Side-chain edits in a nanobody against a Fis family transcriptional regulator

The target, a Fis family transcriptional regulator: MARTIPFARTNQAARARRSKTMPLPMPRAEVDRVCLQVHVALDAMRRGMGNVNAAQTLCQVMILTGLLAEAGYGDATFEQMRVAESVVSAAFDRGRDSNLWGLDDDGFRQIAAIVATYDYQMQLAPLAAIAEASDRLERFRAGESFDQLLRKRA

The starting nanobody: QVQLQESGGGLVQPGGSLRLSCAASGFDLEDQRVYWVRQAPEKGLEWVSTINSDTDPTYYKDSVKGRFTVSRDNAKNTLYLQMNSLKPEDAAQYYCAKLDLLVLFRMYFGSPVDYRGQGTQVTVSS

Backbone model:
């Protein structure tokens, strides 16, 4: 019936395309499930007890939030996303160099603001919009041409 | 720690060829997706090619199709980018990167100033 869009899955584009007639938001139970994973990752990073998977989860959320904001859902600005990229990049550099995966207080505040936007997007964005954003991410990860993917914006 | 090291860049005339290398340590390239990306001065990162596992296709940016070819030497844990018919617009610092959501995030939202380590420089002069 309702399609699940697992945030860690790479093959969800095929499923999403078959659901063109889903203008409604995700069911609340599904929103809660998806968002819990993100908040667990954020909390682990806040406490300095994260790992590469927690950092990857935050990175995926940042990308999806940005794509959904470009589609008109939520209030993430391009400047906010640039700051988030810098925060996440520094966290990866530290984690890869020292195996310490965390965010300082300022980094946590920056990422937490975007996670709040993500929560809002998952509650209110139509499933079709989430599926399209997920499809764009999956196509990019599979290595399809950036020109095809990014040119759809223009 | 996981590392990718690029080499093989240099100065070449238009129409010339170069072969870049991407040597991996700390993980086995055979099962990994790897990007070739490049950055010209004052420009953002540009995707060039994606190298998938043996069972999945290799993808190329349209402007390099037919001129660039990726190959893999699993015994040396190394990927190669053979670049033929080089043009001035191919001049850039070239990087290989493991398929990584951070690389995607950097390419889409990050600053054009590069965050990556060394890379290898390709210069094409007429």
């Amino acid at each position: 019936m309702a399609r699940t869009i697992p945030f860690a899955r790479t093959n969800q584009a095929a499923r999403a395309r078959r659901s063109k007639t889903m203008p409604l938001p995700m069911p609340r139970a599904e929103v809660d499930r998806v968002c819990l994973q993100v908040h667990v990752a954020l909390d682990a990073m806040r406490r300095g007890m994260g790992n590469v998977n927690a950092a990857q989860t935050l990175c995926q959320v940042m990308i999806l939030t940005g794509l959904l904001a470009e589609a008109g859902y939520g209030d993430a600005t391009f400047e906010q996303m640039r700051v988030a990229e810098s925060v996440v990049s520094a966290a990866f550099d530290r984690g890869r160099d020292s195996n310490l995966w965390g965010l300082d207080d300022d980094g946590f505040r920056q990422i937490a603001a975007i996670v709040a936007t993500y929560d809002y997007q998952m509650q209110l964005a139509p499933l079709a919009a989430i599926a399209e954003a997920s499809d764009r991410l999956e196509r990019f990860r599979a290595g399809e041409s950036f020109d095809q993917l990014l040119r759809k914006r223009a | 720690q996981v590392q990718l090291q690029e080499s093989g860049g240099g100065l070449v005339q238009p129409g010339g060829s170069l072969r870049l290398s991407c040597a991996a340590s700390g993980f086995d390239l055979e099962d990994q997706r790897v990007y070739w990306v490049r950055q010209a001065p004052e420009k953002g990162l540009e995707w060039v090619s994606t190298i998938n596992s043996d069972t999945d296709p290799t993808y190329y940016k349209d402007s390099v199709k037919g001129r660039f070819t990726v190959s893999r030497d699993n015994a040396k844990n190394t990927l190669y980018l053979q670049m033929n018919s080089l043009k001035p617009e191919d001049a850039a610092q070239y990087y290989c990167a493991k398929l990584d959501l951070l690389v995607l995030f950097r390419m889409y939202f990050g600053s054009p100033v590069d965050y990556r380590g060394q890379g290898t420089q390709v210069t094409v002069s007429s």

The site is mostly helical. It combines nonpolar target residues such as C59, I63, M81 and F140 with charged ones such as E85, R96 and R141, and the binder meets it mainly through its CDR3 loop. Residues are numbered sequentially along each chain, not by an antibody scheme.

All structures and binding effects here are computed predictions, not experimental measurements. Each variant is made from, and compared with, the best design so far, called the working design.

Problem: What's L104D likely to do to binding?

Solution: Likely diminish it greatly. In CDR3, L104 rests against target F140, whereas the aspartate variant has no reliable bound model. A plausible reason is that a carboxylate gives up water beside an aromatic ring and gets little in return.

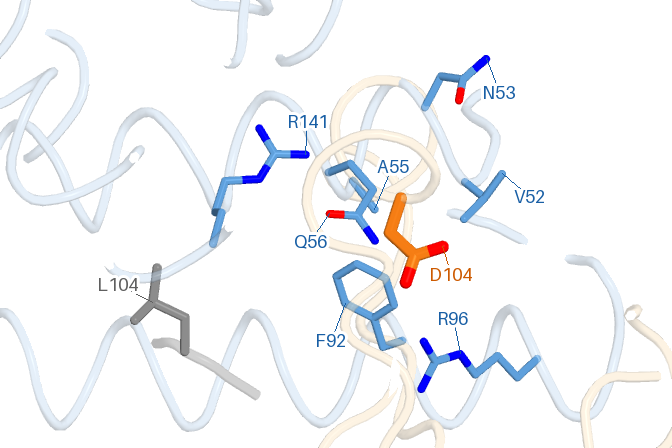
L104D overlaid on the earlier design's pose, with the old side chain gray, the new one orange, and target residues including Q56, F92 and R141 blue. Here and below, any dashes link polar atoms that lie close in one sampled model; the description keeps to bonds found in a majority of the models.

Problem: For the L101F variant, indicate the direction of any predicted change in binding.

Solution: Upward: predicted binding improves. L101 in CDR3 touches target Q56, C59, Q60 and R141. Phenylalanine still packs against C59, Q60 and R141, also reaches target L137, and makes a backbone hydrogen bond to Q56. The larger ring probably fills this space better. Elsewhere, binder Y59 gains a hydrogen bond to target E144. L101F joins the working design.

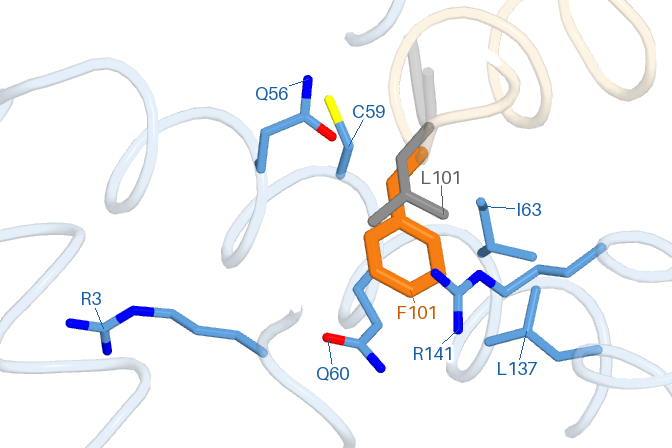
L101F with target Q56, C59, Q60, L137 and R141.

Problem: May I ask whether S111G is bad news for binding?

Solution: No, the prediction is good news. S111 in CDR3 hydrogen-bonds to target R82, which glycine only grazes, so the local contacts do not explain the gain. Glycine's flexibility may help the loop settle, since binder D100 gains a salt bridge with target R96 and binder L102 meets target V88. S111G is carried forward.

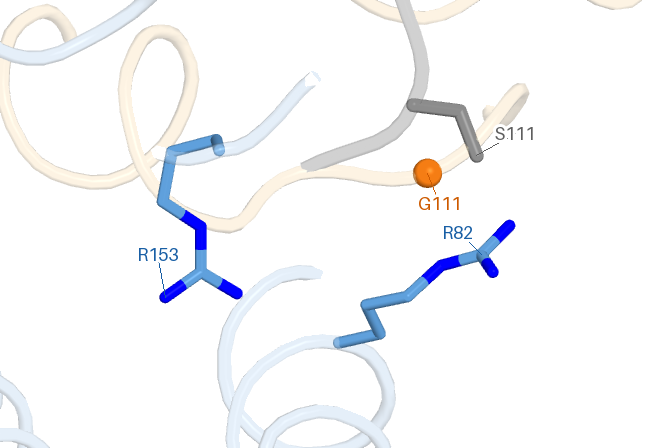
S111G with target R82 and R153.

Problem: Gain, loss or no change from Y108P?

Solution: A large predicted loss. Y108 in CDR3 lies against target L67, E70, F140, L149 and R153, and hydrogen-bonds to E70 and R136. With proline, no convincing complex emerges. Proline lacks both the aromatic ring and the hydroxyl, and may also distort the loop.

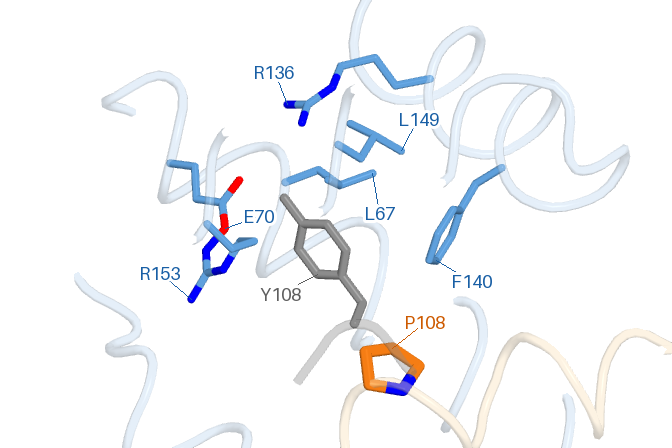
Y108P overlaid on the earlier pose, with target L67, E70, R136 and F140.

Problem: What's L104K likely to do to binding?

Solution: Likely diminish it sharply. In the working design, L104 contacts target F140, R141 and F146, but the lysine variant cannot be placed with confidence. Both a negative and a positive charge fare badly here, which suggests that this aromatic patch needs a nonpolar partner.

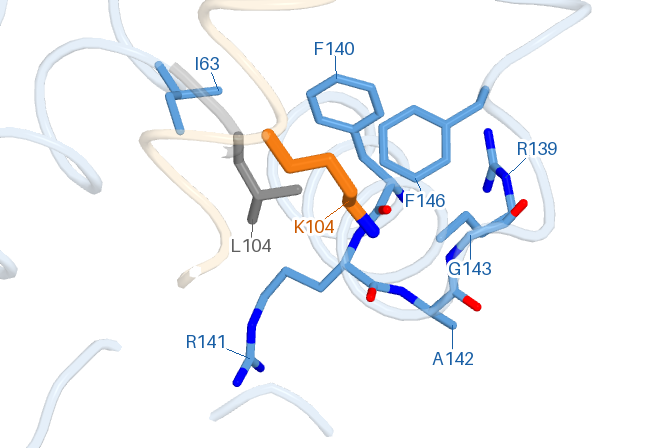
L104K overlaid on the earlier pose, with target F140, R141 and F146.

Problem: For the D100L variant, which way does predicted binding move, if at all?

Solution: Downward: predicted binding deteriorates severely. D100 in CDR3 touches target Q56 and forms a salt bridge with target R96. Leucine leaves the binding arrangement uncertain, perhaps because it offers a greasy surface where the arginine had a countercharge.

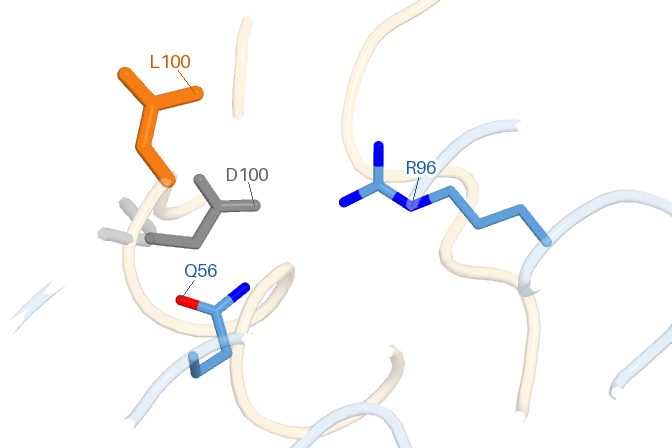
D100L overlaid on the earlier pose, with target Q56 and R96.

Problem: If you don't mind my asking, is L99D bad news for binding?

Solution: No, it is predicted to be very good news. L99 in CDR3 simply leans on target R141. Aspartate keeps that contact and adds a salt bridge, while binder Y35 also comes to rest against R141. Pairing the arginine's charge is the likely source of the large gain, which comes even though binder Y108 loses its hydrogen bond to target R136. L99D enters the working design.

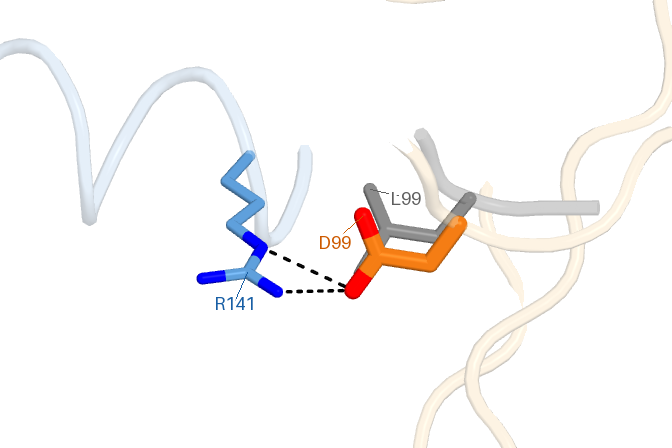
L99D with target R141.

Problem: Gain, loss or no change from Y35D?

Solution: A large computed loss. Y35 in CDR1 lies against target R141 and hydrogen-bonds to its backbone. Aspartate does neither and instead touches target F146, a poor partner for a charge. An acid is evidently not useful everywhere around R141, and this position seems to need tyrosine's reach.

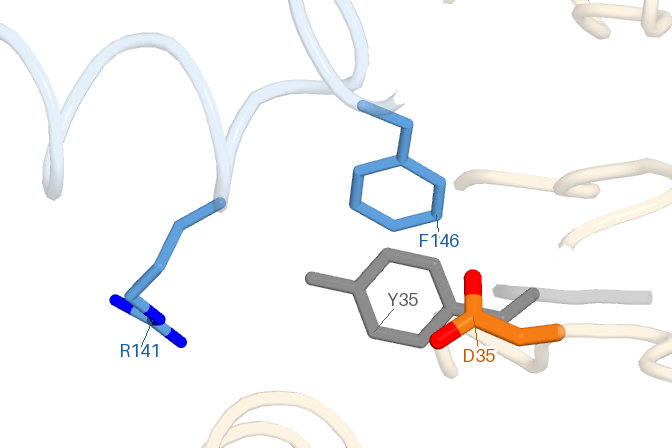
Y35D with target R141 and F146.

Problem: What's R33Y likely to do to binding?

Solution: Likely diminish it. R33 in CDR1 touches target R141 and A142 and hydrogen-bonds to the R141 backbone, despite the nearby like charge. Tyrosine keeps the packing but drops that bond, and binder N52 loses its bond to the backbone of target A142. These bonds appear to be worth more than relief from charge repulsion.

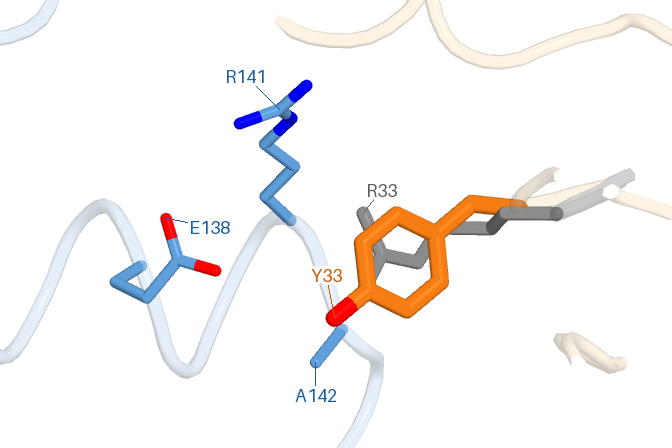
R33Y with target E138, R141 and A142.

Problem: For the F101S variant, indicate the direction of any predicted change in binding.

Solution: Downward: modelled binding weakens. Binder F101 packs against target I5, C59, Q60 and R141. Serine touches target Q56 and hydrogen-bonds to Q60, which apparently cannot make up for the missing ring. The salt bridge from binder D100 to target R96 also disappears.

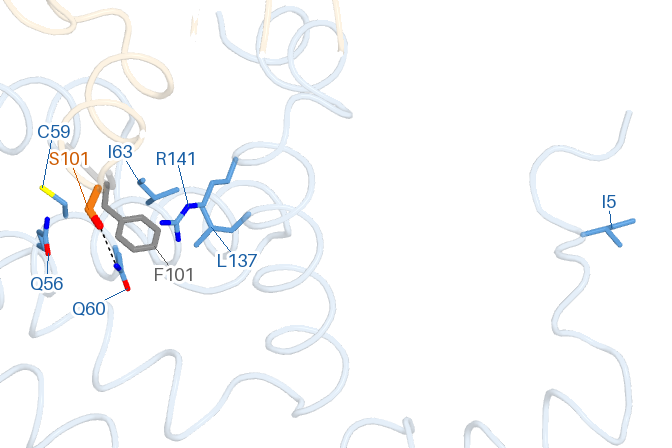
F101S with target I5, Q56, C59, Q60 and R141.

Problem: May I ask whether F101V is bad news for binding?

Solution: Yes, the prediction is bad news. Valine contacts target Q56 and Q60 but falls short of I5, C59 and R141, which phenylalanine reaches. With leucine, serine and valine all ranking below phenylalanine, size and shape seem to matter here as well as nonpolar character.

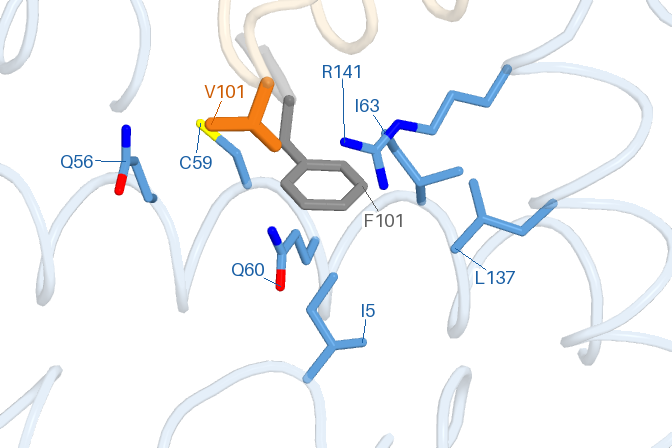
F101V with target I5, Q56, C59, Q60 and R141.

Problem: Gain, loss or no change from R33W?

Solution: A large predicted loss. Like tyrosine, tryptophan stays against target R141 and A142 while the hydrogen bonds from binder positions 33 and 52 to the target backbone vanish. Binder T50 and Y59 also lose touch with target A142 and G143, respectively. The bulky ring may push this part of the interface apart.

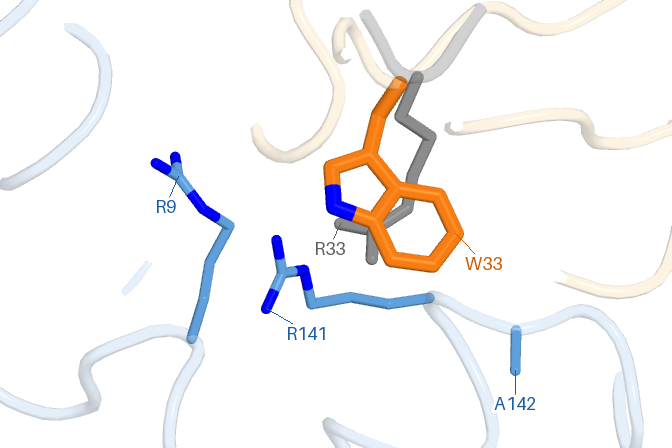
R33W with target R9, R141 and A142, the earlier binder overlaid on the new pose.

Problem: What's D100S likely to do to binding?

Solution: Likely diminish it. Serine gives up the salt bridge with target R96 and scarcely reaches target Q56. The loss is milder than with leucine, perhaps because a small polar group suits these surroundings better, but both results point to the value of the negative charge.

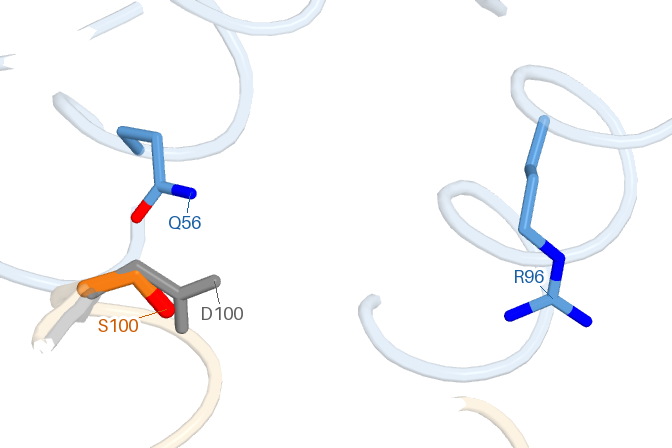
D100S with target Q56 and R96.

Problem: For the R33F variant, which way does predicted binding move, if at all?

Solution: Downward: predicted binding deteriorates. Phenylalanine retains only the packing against target R141, and its ring cannot replace arginine's hydrogen bond. Binder N52 again loses its bond to target A142. Every aromatic tried at position 33 sacrifices these bonds to the target backbone, making that a likely common cause.

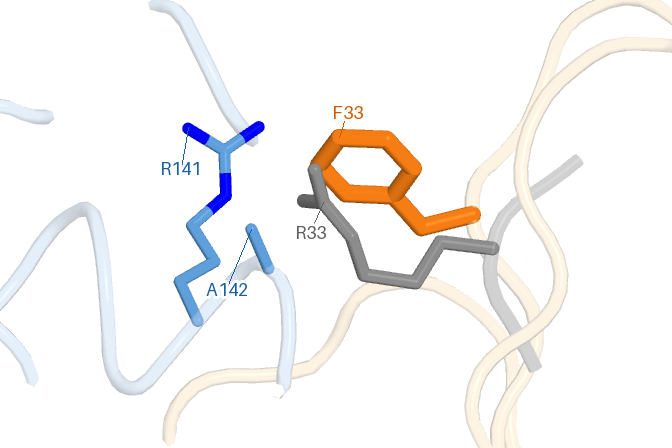
R33F with target R141 and A142.

Problem: Would you mind saying whether Y59P is bad news for binding?

Solution: It is predicted to be neither good nor bad. Y59 in CDR2 touches target G143 and E144, and proline keeps only G143. The ring's additional contact appears to contribute little. The working design keeps tyrosine.

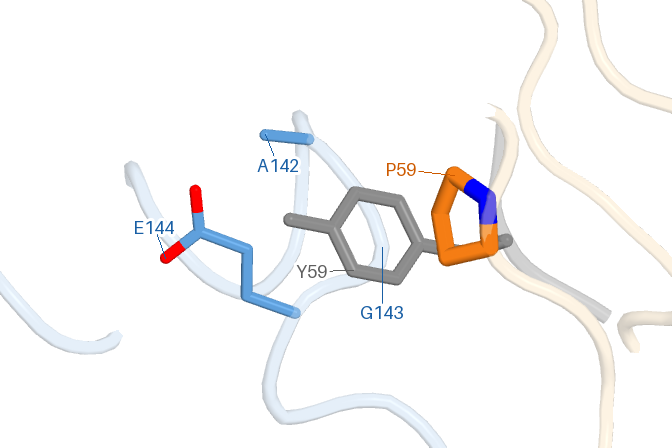
Y59P with target A142, G143 and E144.

Problem: Gain, loss or no change from Y59N?

Solution: Essentially no predicted change. Asparagine stays beside target G143 and trades the E144 contact for a hydrogen bond to the backbone of target A142. The exchange may be roughly even, or the position may matter little. The edit is not carried forward.

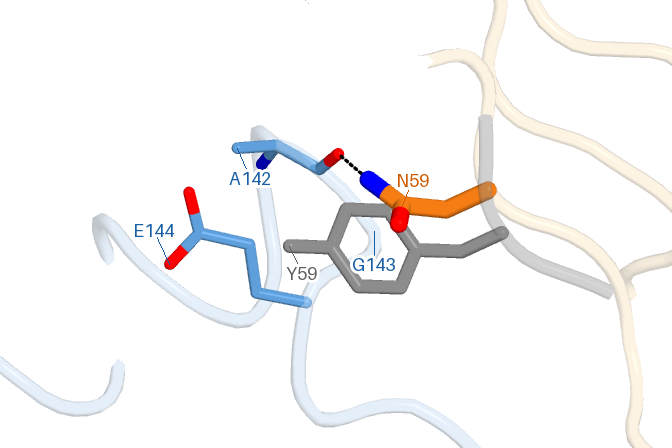
Y59N with target A142, G143 and E144.

Problem: What's F109P likely to do to binding?

Solution: Likely diminish it greatly. F109 in CDR3 nestles against target F78 and M81 and makes a backbone hydrogen bond to target R82. The proline variant yields no dependable bound structure. Proline removes the aromatic ring, lacks a backbone NH and restricts the loop, and any of these could be responsible.

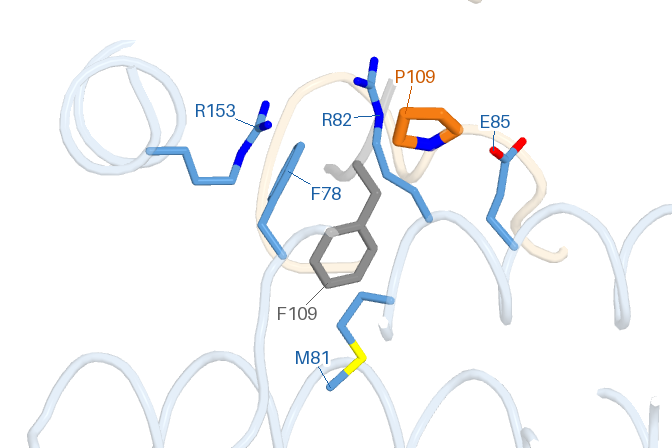
F109P overlaid on the earlier pose, with target F78, M81 and R82.

Problem: For the T50L variant, indicate the direction of any predicted change in binding.

Solution: Downward: computed binding falls steeply. T50 in CDR2 fits against target A142 and G143. Leucine keeps only A142, and binder Y35 and D99 both lose their packing against target R141. The longer side chain probably crowds a close fit and disturbs its neighbours.

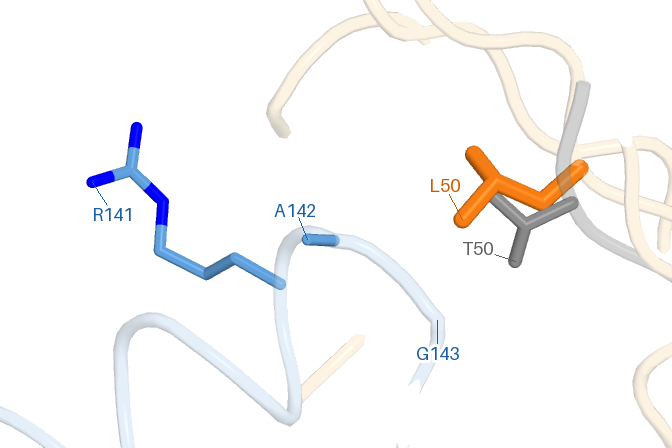
T50L with target R141, A142 and G143.

The best design overall carries L99D + L101F + S111G. It is predicted to bind far better than the starting nanobody, and its interface is modelled with confidence.

Its sequence: QVQLQESGGGLVQPGGSLRLSCAASGFDLEDQRVYWVRQAPEKGLEWVSTINSDTDPTYYKDSVKGRFTVSRDNAKNTLYLQMNSLKPEDAAQYYCAKDDFLVLFRMYFGGPVDYRGQGTQVTVSS

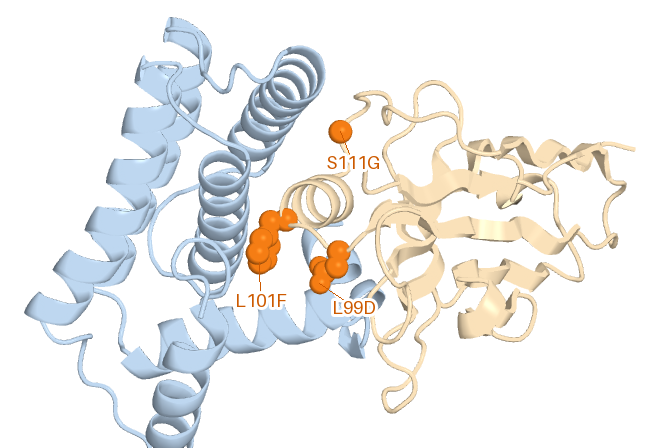
The whole final complex, with the target pale blue, the binder pale orange and the side chains that differ from the start as orange spheres.

For this target, the predictions favor a CDR3 with large nonpolar side chains flanked by well-placed charges. Binder F101 supplies an aromatic ring against target C59 and Q60, binder L104 and Y108 cover target F140, and binder F109 meets target F78 and M81. Acids at binder positions 99 and 100 pair with target R141 and R96, respectively, and glycine is preferred to serine at binder position 111. Binder L102 and F105 add nonpolar packing and binder R106 pairs with target E85, though no variant tests them.

Outside CDR3, the predictions favor a close fit along target R141 to G143, with binder R33 and Y35 hydrogen-bonding to the target backbone and a compact threonine at binder position 50. Binder position 59 tolerates quite different side chains. In the binder, the predictions argue against a charge at 104, proline at 108 or 109, a small residue at 101, removal of the acid at 100, an aromatic at 33, aspartate at 35 and added bulk at 50.